Designing a minibinder against Baseplate assembly protein W

The target is Baseplate assembly protein W: MSGRGNTTTEPTNGVNMLGMDRNTGKPLSGVDHICQSIVDILTTPLGTRVMLPEYGSKLFDLVDNPTDPSLAMRIMMESAGAIARWEPRVRIDRINVLAVDIGKITILIIATDIETQQRLEFNNMELIF

The starting minibinder is: QEFEELEKLFDDLIEALEKGDNEKAIEEIEELIKKLEEVSAKNPNFKWLYDEMIKFLKDIAKKLKQ

Computed backbone of the complex, before any changes:
């Protein structure tokens, strides 16, 4: 049996089970899997996977350039594109960049599970590079 | 990638801003906004993103034209 507490990418404190189905009170295993996938996509530099060099995102390169006034827009653009390419179970409805620190990006993501039409909210996703 | 052309246009804008070339920066902004409006009409999945980009660019252009 799969255990939700043992599986996957931990959501950030701000995501704190917001993808949990409030009607049942249980963590949604599909939502946790999607969250882990999104974090993995966004924190994996391109070329890291030998068998799949296009997997991941360019966010690693962006986090080193904090003086770019368009940085938030570039983070949003790269994140949206990478998720759309590698996580087909969701449509992204909004990304907000909450903070950019050395080696860390904090974002809010609002998405829709395409199959179930469930609204997914990741209110404080911390991306560590 | 889908956003490769937009990334290049943003690079050109940032270069113009860093050089203080406001006339060039305004030209780059106007080209970006036109492009964003075209792609936004064709791709509703990214409309939220393109709208945020347009808002950001219009704010910059307003300041540069003062």

All structures and outcomes here come from computer predictions of the interface, not from measurements.

The first candidate is V39->A + N45->D + L49->M. In the binder, V39 has no steady target contact, loop residue N45 rests on target R91, and L49 in helix 3 lies against target M76 and M77. The modelled interface improves, making this the running best. M49 keeps both methionine contacts, binder M53 now reaches M76 too, and D45 only grazes target R91 and I92. Flexible methionine may help the packing settle, though no mutation is tested alone.

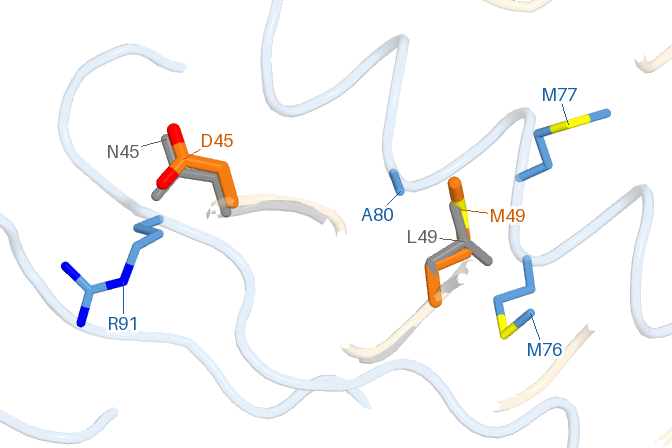
L49->M and N45->D near target M76, M77, A80 and R91, with old side chains gray, new ones orange and target residues blue. In every panel, a dashed line is a polar contact in that particular model; the description keeps to bonds found in a majority of the models.

Next is Q1->L + D45->E + E52->R. The old residues only brush the target: Q1 at R85, D45 at R91 and I92, and E52 at M73 and M76. The prediction is essentially unchanged, so the running best stays. R52 leans on target M76 and hydrogen bonds to N96 and the I95 backbone, but these additions bring no net gain.

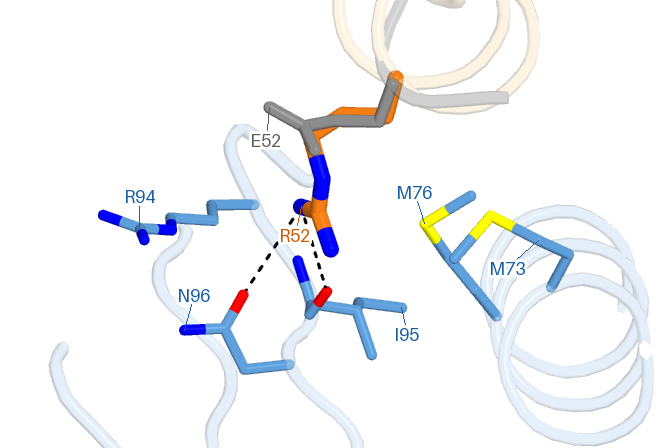
E52->R beside target M76, I95 and N96.

In F3->H + E52->D, the helix 1 phenylalanine starts against target M77 and G81, while E52 skims M73 and M76. The predicted loss is large. H3 keeps only M77, D52 has no steady contact, and binder E7 loses its salt bridge to target K58. A smaller, more polar ring probably covers this nonpolar patch less well.

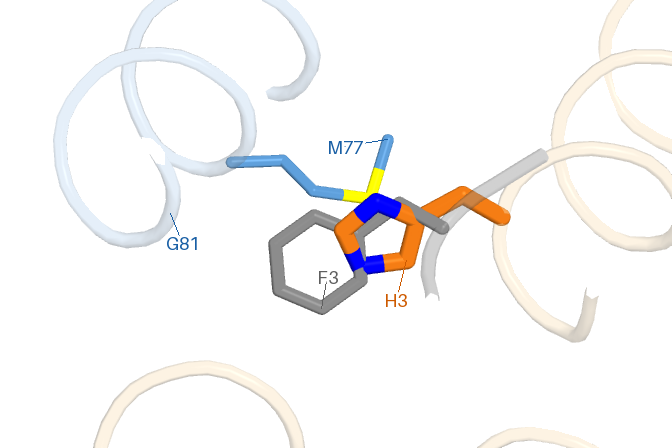
F3->H beside target M77 and G81.

F10->Y + W48->Y + M49->F alters three hydrophobic residues. Binder F10 contacts target S70 and R74, and M49 meets M76 and M77. W48 spans target M76, A80 and the strand from I92 to I95, hydrogen bonding to the I92 backbone. The modelled interface deteriorates sharply. No reliable binding arrangement emerges, so contacts cannot tell us which mutation is responsible.

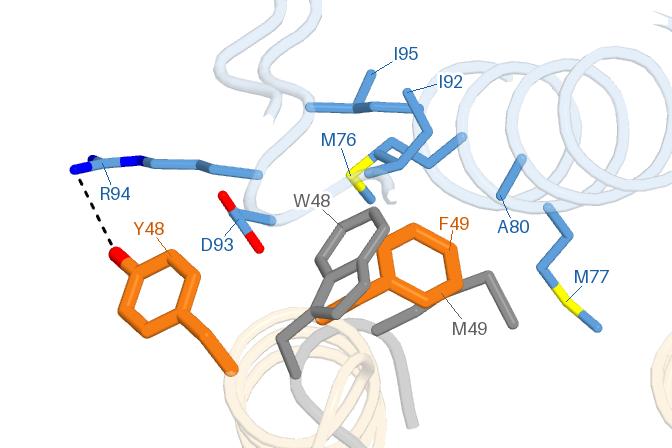
W48->Y and M49->F with target M76, M77, A80 and I92 to I95.

F10->V + I14->S + W48->V shrinks the same two aromatics, along with binder I14, which sits on target loop residues D68 and P69. The result is a predicted loss. V10 meets target R74 and M77, and S14 hydrogen bonds to S70, but V48 touches only D93. Valine lacks tryptophan's broad face and ring NH, which may account for part of the cost.

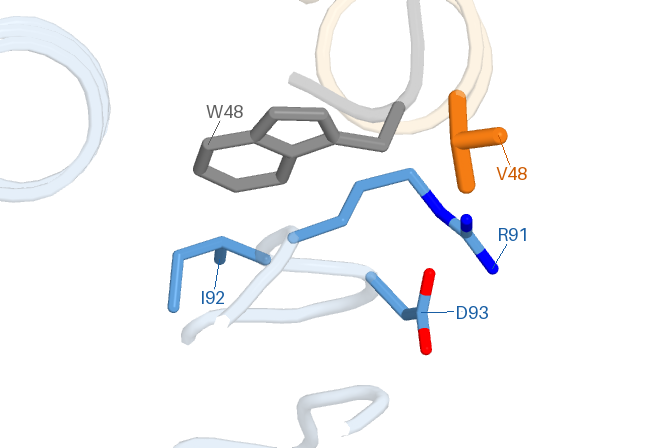
W48->V near target R91, I92 and D93, with the old binder overlaid on the new pose.

The candidate F10->Y + F46->L + E52->S changes the ring by target S70 and R74, a loop phenylalanine covering target A80 and A84, and the lightly engaged E52. It is predicted to be very damaging, and the binder cannot be placed with confidence. Both candidates with Y10 share this fate, so its hydroxyl may fit poorly, although each has other mutations.

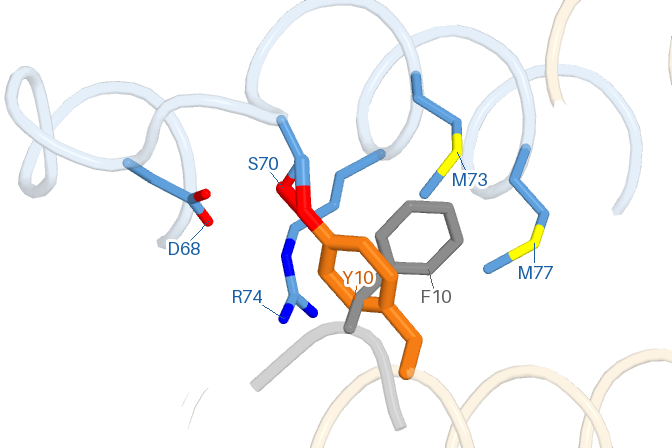
F10->Y among target S70, M73, R74 and M77.

F3->V + W48->I puts branched side chains in place of the rings covering target M77 and G81 and the I92 to I95 strand. A large predicted loss follows, with no dependable model of the complex. Lost aromatic surface at both sites is a plausible cause.

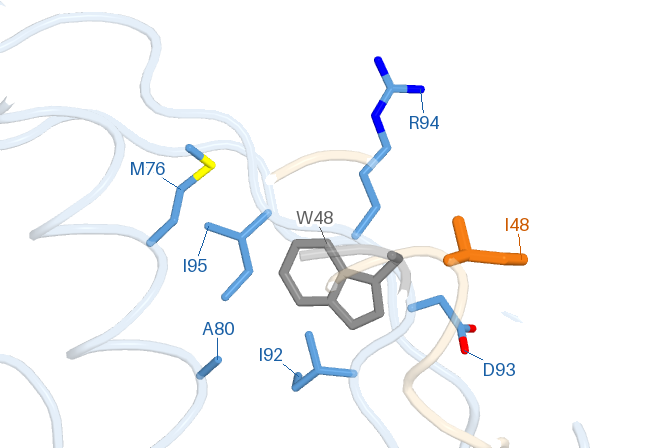
W48->I with target M76, A80 and I92 to I95.

With D11->S + F46->Y + F56->Y, the contacts at stake are a salt bridge to target R74, the cover over A80 and A84, and helix 3 packing against target P69, S70 and M73. The modelled interface deteriorates badly. S11 still hydrogen bonds to R74, but Y46 only skims its patch and Y56 retains just M73. Losing a charge pair and adding hydroxyls at largely nonpolar contacts could both contribute.

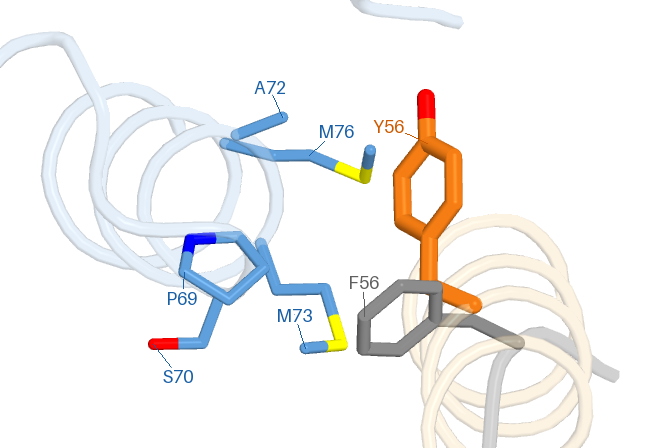
F56->Y near target P69, S70 and M73.

F3->H + I14->M + D45->N revisits the residues on target M77 and G81, on D68 and P69, and loosely beside R91. This is predicted to be highly damaging. N45 regains its packing with R91, but H3 loses G81 and M14 loses D68. The repeated loss with H3 suggests, without proving, that phenylalanine suits this spot better.

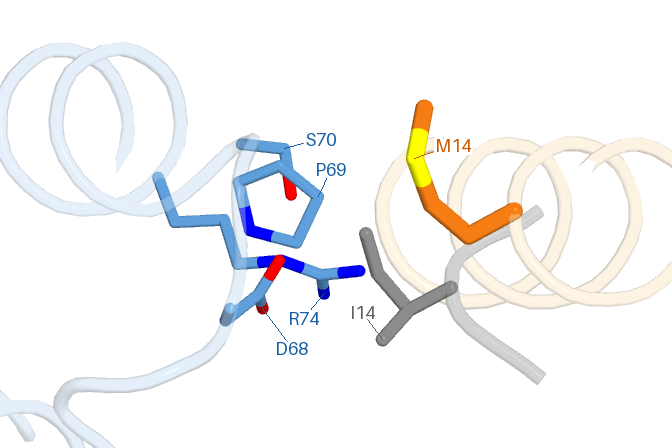
I14->M near target D68, P69, S70 and R74.

In F3->Y + L17->F + M49->S, binder F3 and M49 both start against target M77, while L17 just reaches target P69. The predicted loss is severe, and the binder's position becomes uncertain. Serine may be too small and polar for the target's methionines, though either new ring could also interfere.

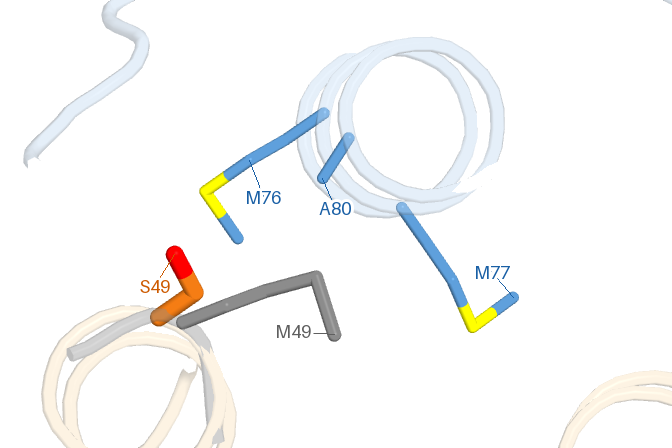
M49->S near target M76, M77 and A80, overlaid on the earlier design's pose.

E7->K + D11->E changes two acids on helix 1. E7 pairs with target K58 and touches M77, but lies near the similarly charged E78, while D11 pairs with target R74. The mutations are predicted to be tolerated, leaving the running best in place. K7 now forms a salt bridge with E78, and E11 holds on to R74. Trading one charge pair for another may roughly balance out.

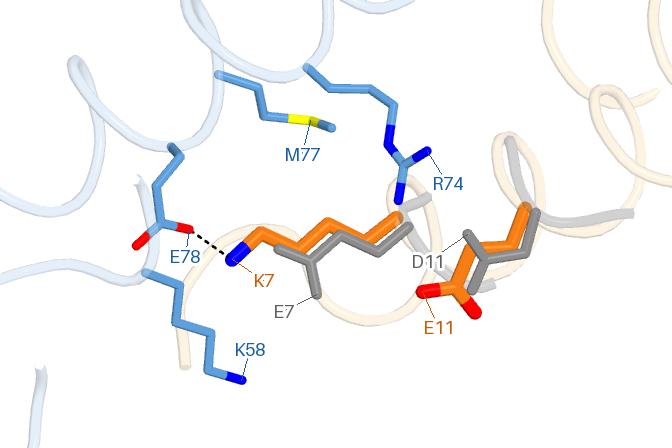
E7->K and D11->E with target K58, R74, M77 and E78.

E7->R + I14->R replaces that same glutamate between target K58 and E78, plus the isoleucine on target D68 and P69. The predicted gain is large, and this becomes the running best. R7 forms a salt bridge with E78 and lies along K58, while R14 rests on D68. Binder L17 and E52 also settle against target P69 and M73, respectively. The arginines probably suit the two target acids, despite the positive K58 and R74 nearby. Since K7 also reaches E78 in a candidate with no gain, that bridge alone is an unlikely explanation.

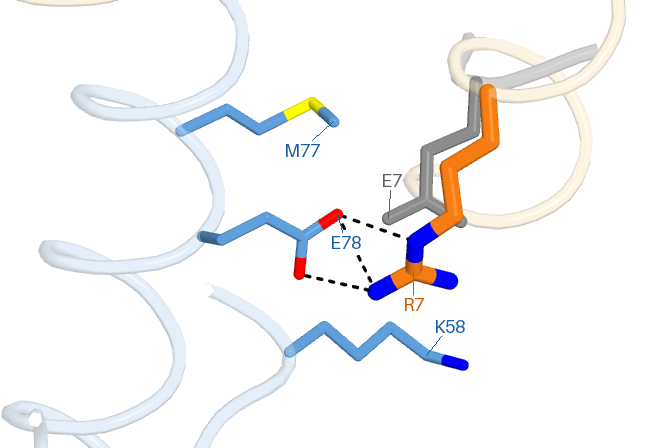
E7->R beside target K58, M77 and E78.

Then comes R7->Y + L13->Y + M53->D. Binder R7 pairs with target E78, L13 grazes S70, and M53 nestles among target M73, M76 and M77. The modelled interface deteriorates greatly, leaving no trustworthy pose. Burying an acid among methionines is likely to be costly, and tyrosine cannot replace the salt bridge.

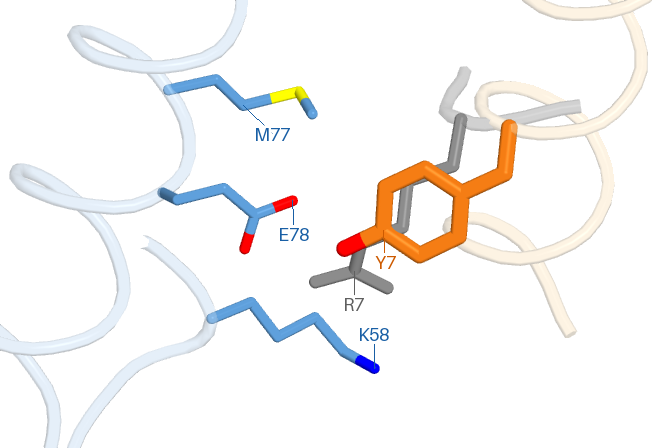
R7->Y near target K58, M77 and E78, overlaid on the earlier design's pose.

W48->F + E52->G changes the tryptophan on the target strand and the glutamate now resting on target M73 and M76. The pair is predicted to be strongly damaging, and no convincing complex forms. Phenylalanine cannot donate the hydrogen bond to target I92, while glycine removes a side chain and may loosen helix 3.

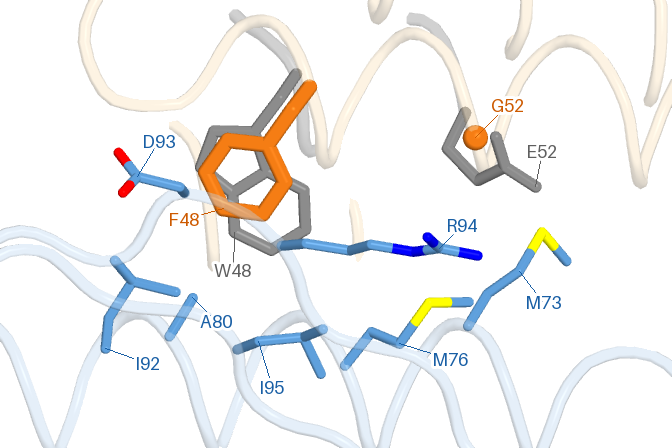
W48->F and E52->G with target M73, M76, A80 and I92 to I95.

M49->L + F56->Q restores leucine against target M76 and M77 and replaces the ring on target S70 and M73. The modelled interface holds about level, and the running best is kept. L49 adds target A80 and Q56 keeps M73. Binder L57 and I60 pick up target M73 and P69, respectively, perhaps compensating for the missing ring.

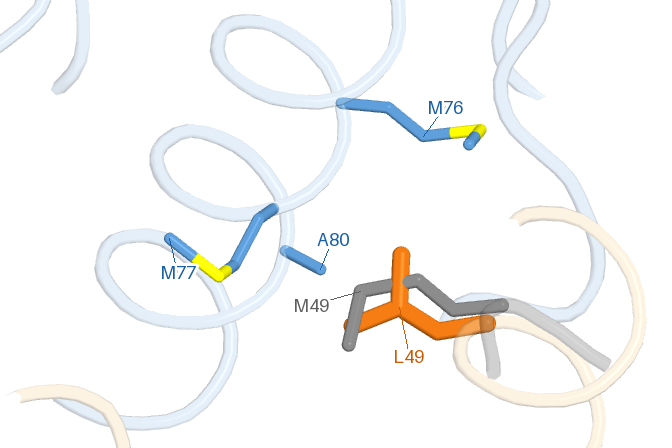
M49->L beside target M76, M77 and A80.

In L17->M + E18->T + W48->H, binder L17 starts on target P69, E18 has no steady partner, and W48 spans the target's helix and strand. A heavy predicted loss results, with the binding geometry unresolved. Histidine can donate a hydrogen bond, but probably lacks tryptophan's reach and nonpolar area.

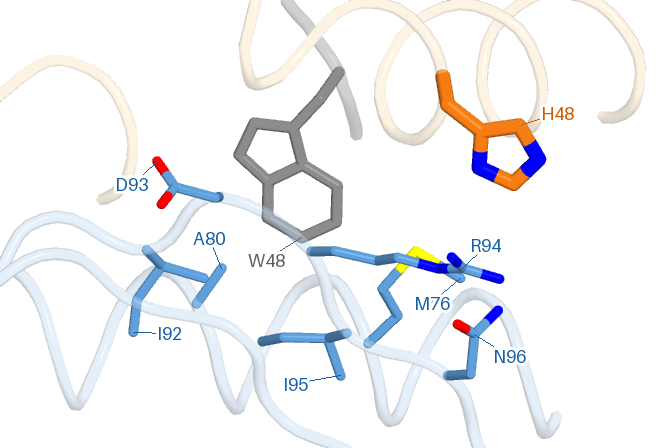
W48->H with target M76, A80 and I92 to N96.

L6->Q + L13->H puts polar residues in place of two helix 1 leucines, one against target M77 and one just touching S70. The modelled interface deteriorates steeply. Q6 still meets M77, H13 brushes P69 and S70, and binder E52 loses target M73. These small shifts hardly explain the result, though the binder's own hydrophobic packing may suffer.

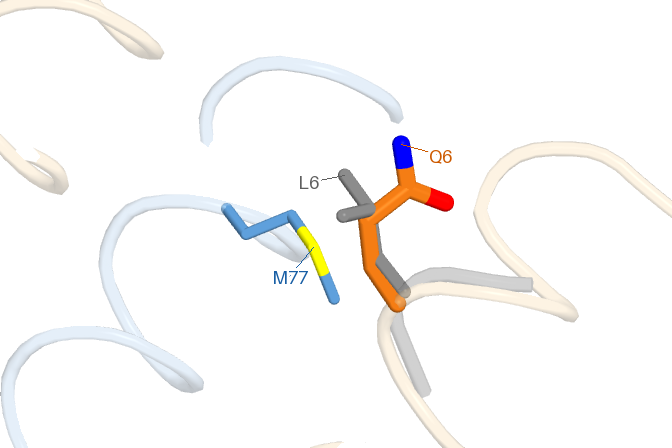
L6->Q beside target M77.

The best design overall carries E7->R + I14->R + V39->A + N45->D + L49->M, a large predicted gain over the start with a confidently modelled interface.

Its sequence is: QEFEELRKLFDDLREALEKGDNEKAIEEIEELIKKLEEASAKNPDFKWMYDEMIKFLKDIAKKLKQ

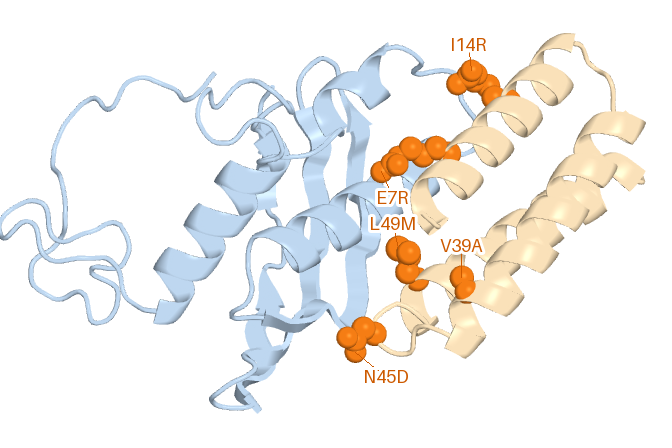
The final complex, with the target pale blue, the binder pale orange and side chains that differ from the start as orange spheres.

Against this target, the predictions favor a hydrophobic face over its M73, M76 and M77, supplied by binder F3, L6, F10, M49 and M53, with F46 covering target A80 and A84. They favor tryptophan at binder position 48, lying across the target strand and hydrogen bonding to I92. Every candidate replacing it fares worse, though always with other mutations present. Around this core, they favor arginines together at binder positions 7 and 14, near target E78 and D68, and an acid at 11 facing target R74.

There appears to be room for leucine at binder position 49 paired with glutamine at 56, and for arginine at 52. The combinations to avoid, on these predictions, are those that shrink the rings at 3 and 48, turn the contacting phenylalanines into tyrosines, or put polar side chains at 6, 49 and 53.